Changes to an antibody Fv modelled against a DUF1488 family protein from Derxia

Target sequence, possibly a single domain of the protein: MERSGPLHEHWLWLRLRDASGKRVTYLIERETLIALEGAEFSDLDQAYERHTDRIETAARQRFDAAGHGDAIVLTLDDLDGIG

Starting VH and VL, each numbered sequentially: VH: QVQLQQPGTDLVKPGASVKLSCKASGYDLTYSIIHWVKQRPGQGLEWIGNILFELEVVNQNEKFKNKATLTVDKSSSTAYMHLSSLTSEDSAVYYCAIQDYHIFYWGQGTTLTVSS VL: DIVMTQSQKFMSTSVGDRVSVTCKASQNIRNKLAWYQQKPGQSPKALIYSATTRHSGVPDRFTGSGSGTDFTLTISDVQSEDLTEYFCEQYFGLRVTFGGGTKLEIK

Computed backbone of the complex, before any changes:
Amino acid sequence: MERSGPLHEHWLWLRLRDASGKRVTYLIERETLIALEGAEFSDLDQAYERHTDRIETAARQRFDAAGHGDAIVLTLDDLDGIG
Amino acid sequence: QVQLQQPGTDLVKPGASVKLSCKASGYDLTYSIIHWVKQRPGQGLEWIGNILFELEVVNQNEKFKNKATLTVDKSSSTAYMHLSSLTSEDSAVYYCAIQDYHIFYWGQGTTLTVSS
Amino acid sequence: DIVMTQSQKFMSTSVGDRVSVTCKASQNIRNKLAWYQQKPGQSPKALIYSATTRHSGVPDRFTGSGSGTDFTLTISDVQSEDLTEYFCEQYFGLRVTFGGGTKLEIK
Repeated sequence: MERSGPLHEHWLWLRLRDASGKRVTYLIERETLIALEGAEFSDLDQAYERHTDRIETAARQRFDAAGHGDAIVLTLDDLDGIG
Repeated sequence: QVQLQQPGTDLVKPGASVKLSCKASGYDLTYSIIHWVKQRPGQGLEWIGNILFELEVVNQNEKFKNKATLTVDKSSSTAYMHLSSLTSEDSAVYYCAIQDYHIFYWGQGTTLTVSS
Repeated sequence: DIVMTQSQKFMSTSVGDRVSVTCKASQNIRNKLAWYQQKPGQSPKALIYSATTRHSGVPDRFTGSGSGTDFTLTISDVQSEDLTEYFCEQYFGLRVTFGGGTKLEIK
């Protein structure tokens, strides 16, 4: 699982790649993380650190249906069912 | 201030390819989403797709999957759209637009004419 | 894909009137809705973002309202330069779609 910094402070992103080289990029809107954390939310990097396993699990659950090079927005529903 | 430079016109023959450009100045594109939009004369706006500048991730309208290829050149802060196998149906104004979250900055468009 | 519907393609109005242009989304897009004005031969001019927030330099007579699926652009005290085309844009997530447009014409 590969991550770079927040996209425009309004999007968190990460990439998942398998052994064949298939790569999918996942984006999570700031508003989704605010909804997930409520009063605990401070910034995108800290939200990612607190919820790394949840976010990566949601990404893996959608990986097989995605194509190489796809971008997928993870929703609150994608995240809420995991944790 | 965001300034987007698109060539004003391009005239090409059917069956050829063209590479349209959209150069930004006065703005850091690292976190930008670059959209391309088609508008035929007298018609509405049709979203072709976008590219996340830093990540180089492309999202594309299925209609344009085999027509348009979106790329960027980070060193020159320029986005490109390559259109292949041109027909008269490709004659249109093509806009680029830079999205910064809620705010969209539009270029002036390139008028592409495909004719014999 | 999220379909954006502007049910009226043409609306007749007079200078000084109040007119409302509507846009309906096929699913909840929260406030991820923009309104544009486009005059013939020109690129789109942004009027409203976040459904209700006016862009800098846009006259007060332009007002956006709504959230979720039903959105309205209201032009009060219509001016002659306002007699042109208006369309909505949804930007929920990464994909964008446009309404078909509504052209305001002199009555």

All structures here were predicted, and every binding outcome was computed from their interfaces rather than measured.

Candidate 1 combined VH I33->V and VH L55->Y. I33, in CDR-H1, had no stable contact with the target, while L55, in CDR-H2, lay against target W13 and hydrogen-bonded to R15 through its backbone. The pair was predicted to diminish binding and was dropped. No reliable pose emerged, so neither the bulkier tyrosine nor the shorter valine could be singled out.

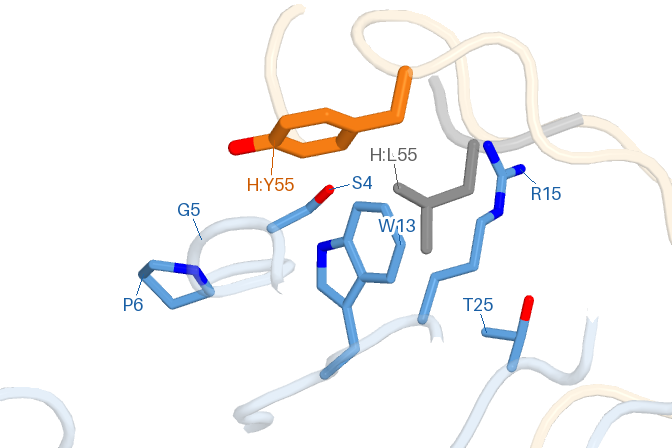
VH L55->Y near target W13, R15 and T25, with the old side chain gray, the new one orange and target residues blue. These views use one predicted model apiece and draw its polar contacts as dashes; the text goes by what most predictions agree on, which may be fewer bonds.

Candidate 2 made the change VH V57->A in CDR-H2, where valine rested on target T25 and A71. Predicted binding was about the same, and the starting design stayed. Alanine only grazed those residues, but VH L55 now packed against target R15, and VH Y31 and N59 gained hydrogen bonds to the backbone of target L7 and A71, respectively. These may have offset the lost packing.

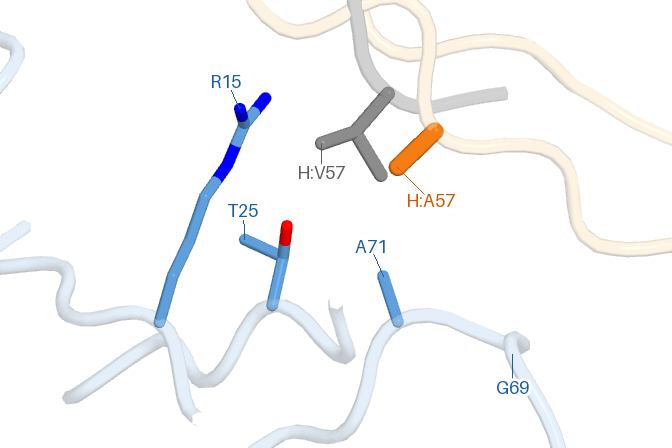
VH V57->A beside target T25 and A71.

Candidate 3 tested VH Y31->D in CDR-H1, replacing a ring that lay against target loop residues L7 and H8. The change was predicted to be harmless but offered no gain and was not kept. Aspartate held on to H8 and lost L7, while VH Y101 added packing against target E29. The aromatic ring at position 31 appeared dispensable.

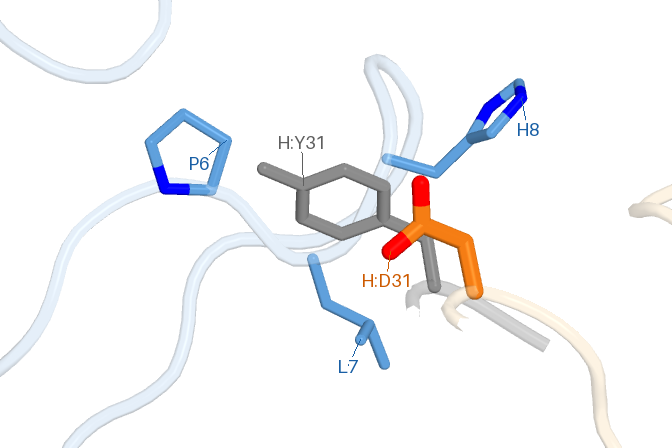
VH Y31->D near target P6, L7 and H8.

In candidate 4, VH D100->E lengthened a CDR-H3 side chain that hydrogen-bonded to target H8. The modelled interaction held level, and the change was set aside. Glutamate merely brushed H8. Elsewhere, VH N59 and Q60 gained contacts with target D70 and A71, so the original hydrogen bond was probably either minor or compensated for.

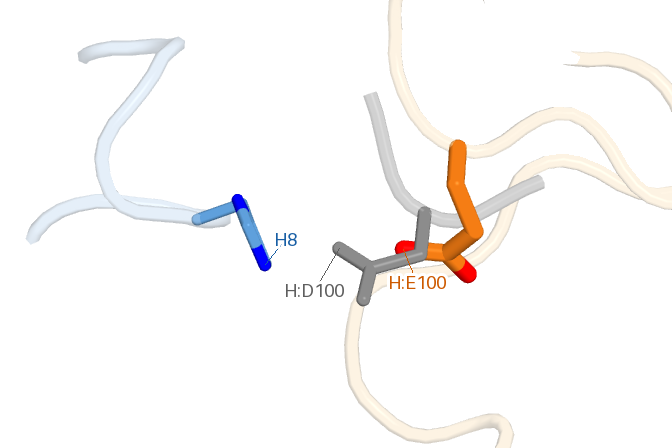
VH D100->E beside target H8.

Candidate 5 paired VH L52->F in CDR-H2 with VL L94->P in CDR-L3. Both leucines packed against target L27, and L94 also reached V73. The result was a predicted loss, and neither change was kept. The complex could not be modelled with confidence. A rigid ring might have fitted this hydrophobic strand surface poorly, or proline might have distorted the loop.

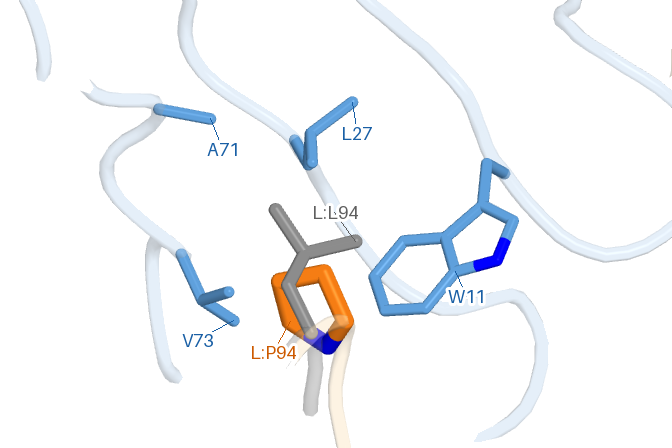
VL L94->P near target W11, L27 and V73.

Candidate 6 carried VH V57->W and VH D100->H, altering the residue on target T25 and A71 and the hydrogen-bond partner of target H8. Together they were expected to reduce affinity, so the starting design remained. No dependable pose was found. Tryptophan may have been too large for a site that accepted valine and alanine, though the histidine could also have been responsible.

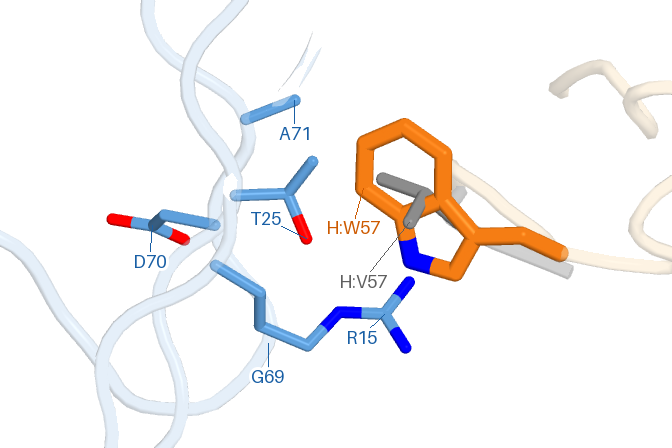
VH V57->W near target T25, D70 and A71.

Candidate 7 introduced VH S32->N, at a CDR-H1 position without lasting target contact, and VH L55->F, at the leucine touching target W13 and R15. Predicted affinity was essentially unchanged, and the pair was not adopted. The pose shifted, with N32 skimming W13 and F55 spreading over target G5, W13, R15 and T25. VH I33 met target W11, VH L52 moved from L27 to W13, and VH V57 traded T25 for D70, while VL R30 lost its salt bridge to target E31. Gains and losses seemed to cancel. Since a ring was accommodated at 55 here, bulk alone was an unlikely explanation for candidate 1.

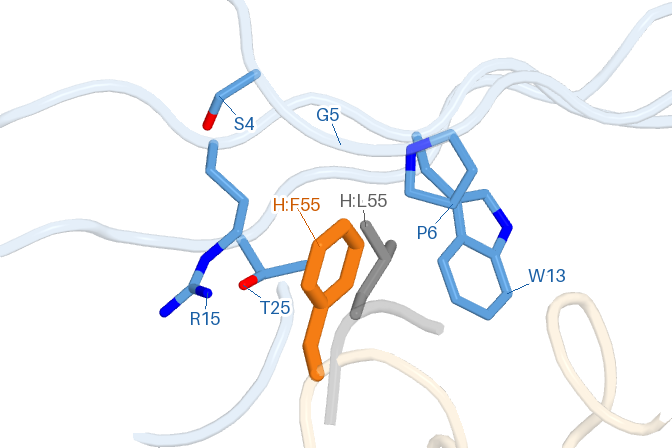
VH L55->F among target G5, W13, R15 and T25.

Candidate 8 joined VH V57->H with VH Y101->T. The valine sat on target T25 and A71, and the CDR-H3 tyrosine packed against target H10 and hydrogen-bonded to E31. The modelled interaction got weaker, and both changes were discarded. With the pose uncertain, two explanations stayed open: histidine might have crowded position 57, and threonine was probably too short to replace tyrosine's contacts.

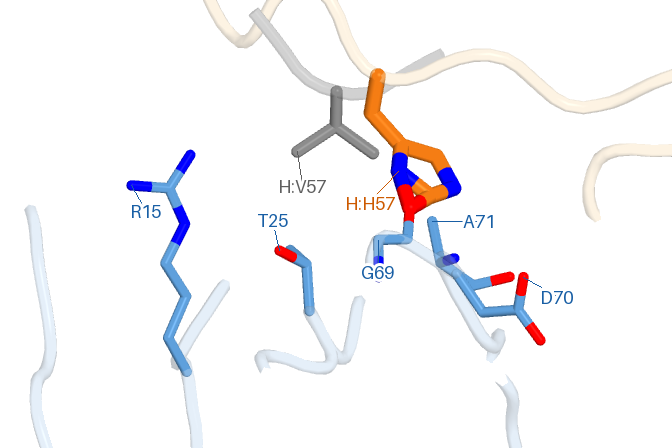
VH V57->H near target T25, D70 and A71.

Candidate 9 revisited VH Y31->D, now with VH S32->V. The tyrosine lay on target L7 and H8, and the serine had no consistent partner. Predicted binding neither rose nor fell appreciably, leaving the starting design in place. D31 packed against H8 and hydrogen-bonded to it, V32 made no stable contact, and VL L94 picked up target A71. Again, the part of CDR-H1 facing this target loop seemed tolerant of substitution.

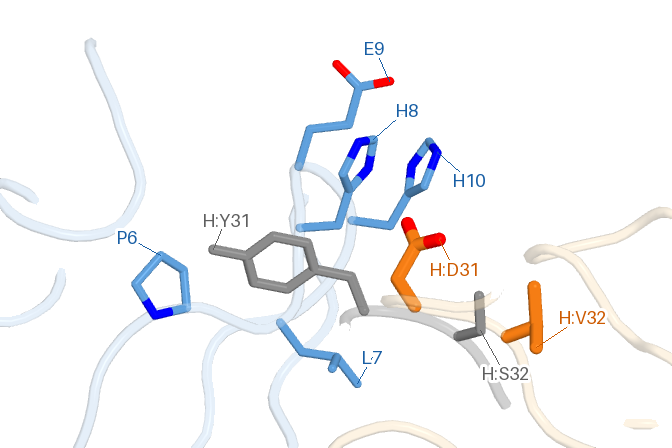
VH Y31->D and VH S32->V near target L7, H8 and H10.

Candidate 10 made the single change VH L52->R at the leucine against target L27. It was predicted to be harmful and was not kept. The model gave no trustworthy pose, but a long, charged side chain was plausibly a poor partner for a leucine, since burying a charge costs it favorable contact with water.

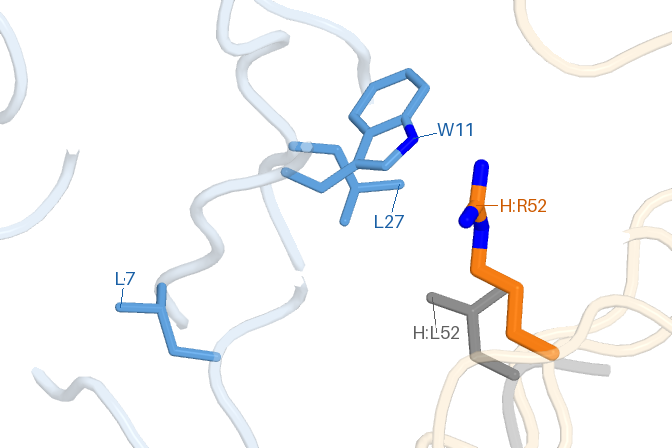
VH L52->R near target L7, W11 and L27.

Candidate 11 combined VH V58->T in CDR-H2 with VL G93->L in CDR-L3. V58 only brushed target G69, and G93 made glancing contact with target W11 and V73. The pair was expected to enhance affinity greatly, and it became the best design so far. L93 packed against target V73 and T75, while T58 lightly touched D70 and A71. Adding a hydrophobic side chain where glycine had none offered a plausible explanation, but neither change was tested alone, so the credit belonged to the pair.

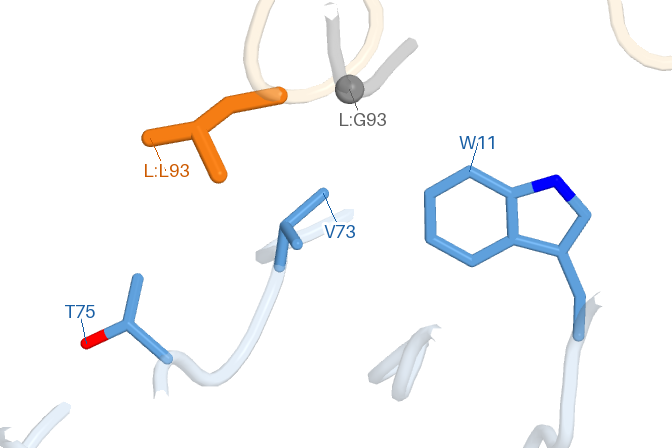
VL G93->L beside target W11, V73 and T75.

Candidate 12 applied VH Y101->E to this new background, in which the tyrosine packed against target H10 and E29 and hydrogen-bonded to E29 and E31. A large predicted loss followed, and tyrosine was retained. No convincing pose was obtained. The change removed the ring and put a negative charge near two target glutamates, so lost packing and repulsion probably both contributed.

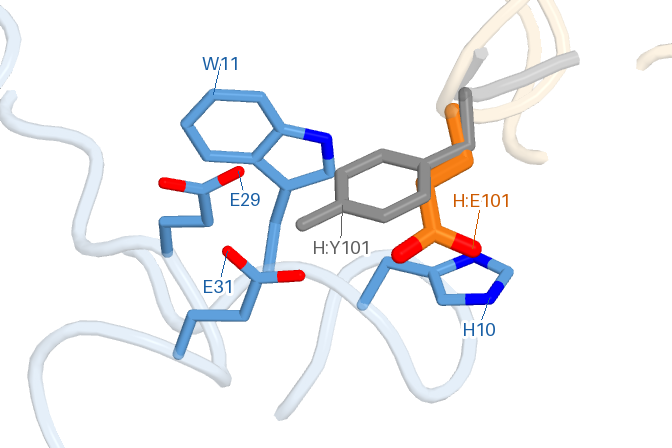
VH Y101->E near target H10, E29 and E31.

Candidate 13 paired VH L52->K with the reversal VH T58->V. L52 rested on target L27, and T58 had light contact with target D70 and A71. This was predicted to diminish binding sharply, so candidate 11 remained the best design so far. The binder could not be placed reliably. Lysine may have suffered the same mismatch as arginine at 52, which meant the result could not establish the value of T58.

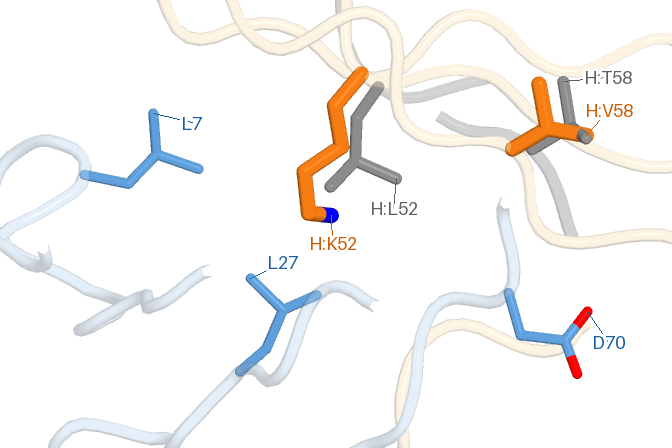
VH L52->K and VH T58->V near target L7, L27 and D70.

Candidate 14 brought together VH E54->N, at a CDR-H2 residue that grazed target L7, and VH Y101->F, at the tyrosine contacting target H10, E29 and E31. The modelled interaction became much weaker, and the pair was dropped. The pose was unresolved. Phenylalanine lacked the hydroxyl able to hydrogen-bond to the glutamates, a plausible cause, although an effect of N54 could not be excluded.

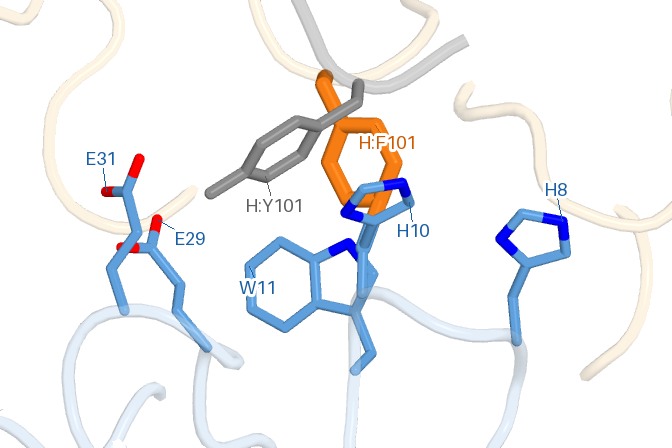
VH Y101->F near target H10, W11, E29 and E31.

Candidate 15 tested VH Y31->P with VH Y101->W, replacing one tyrosine on target L7 and H8 and another on target H10, E29 and E31. Affinity was expected to fall steeply, and neither change was carried forward. No credible pose was produced. Tryptophan might not have matched tyrosine's shape and hydrogen-bond geometry, and proline might have strained CDR-H1 even though aspartate had been tolerated there.

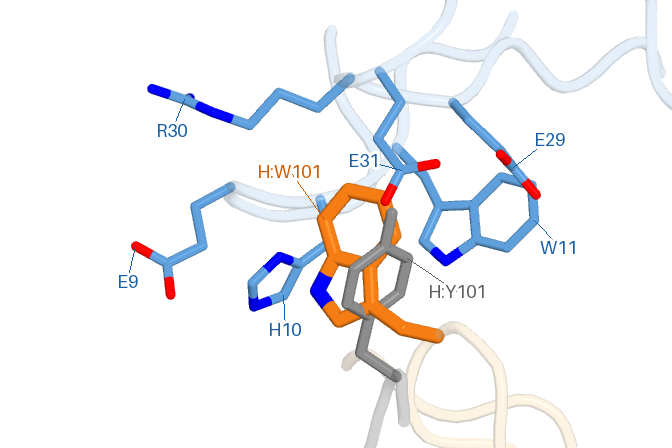
VH Y101->W near target H10, W11, E29 and E31.

Candidate 16 returned to VH V57->A, now alongside VH T58 and VL L93, with the valine still resting on target T25 and A71. The change was predicted to boost binding and was kept. Alanine packed against both residues, and neighboring T58 gained backbone-to-backbone hydrogen bonds with target G69 and A71. The smaller side chain may have let the two backbones approach more closely. Its neutral showing in candidate 2 suggested that the benefit depended on one or both changes from candidate 11.

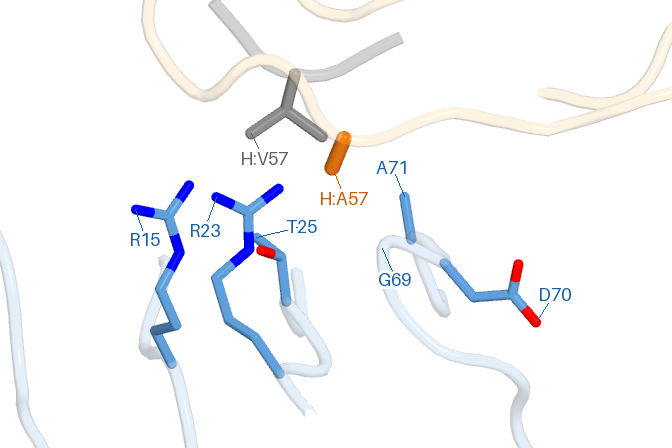
VH V57->A near target T25, G69, D70 and A71.

Candidate 16 was the best design overall, carrying VH V57->A, VH V58->T and VL G93->L. It showed a large predicted gain over the start, with moderate confidence in the modelled interface.

Final sequences: VH: QVQLQQPGTDLVKPGASVKLSCKASGYDLTYSIIHWVKQRPGQGLEWIGNILFELEATNQNEKFKNKATLTVDKSSSTAYMHLSSLTSEDSAVYYCAIQDYHIFYWGQGTTLTVSS VL: DIVMTQSQKFMSTSVGDRVSVTCKASQNIRNKLAWYQQKPGQSPKALIYSATTRHSGVPDRFTGSGSGTDFTLTISDVQSEDLTEYFCEQYFLLRVTFGGGTKLEIK

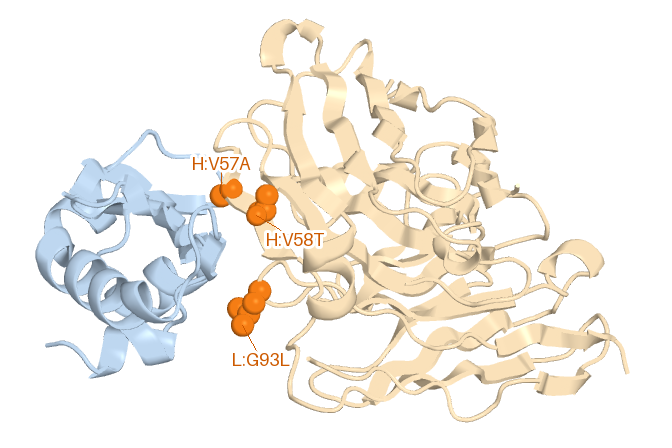
The whole final complex, with the target pale blue, the binder pale orange and side chains that differ from the start as orange spheres.

The predictions favored hydrophobic side chains across the target's strands: VH L52 on L27, VH L55 on W13 and R15, VL L93 on V73 and T75, and VL L94 on W11 and V73. With T58 and L93 present, they favored a small alanine at VH 57 against target T25 and A71, next to backbone hydrogen bonds from T58 to target G69 and A71. At the acidic patch, the final model placed VH Y101 against target H10, W11 and E29, with a hydrogen bond to E29, while VL R30 formed salt bridges to target E29 and E31, and VL K32 to E29. Those two positive residues were never varied. VH 31 and 100, near target H8, tolerated aspartate and glutamate, respectively, without predicted gain.

The clearest things to avoid were arginine at VH 52 and glutamate at VH 101, each predicted to be harmful alone. Other replacements at those positions, large rings at VH 57 and prolines at VH 31 or VL 94 also accompanied predicted losses, but only in paired changes, making them less certain warnings.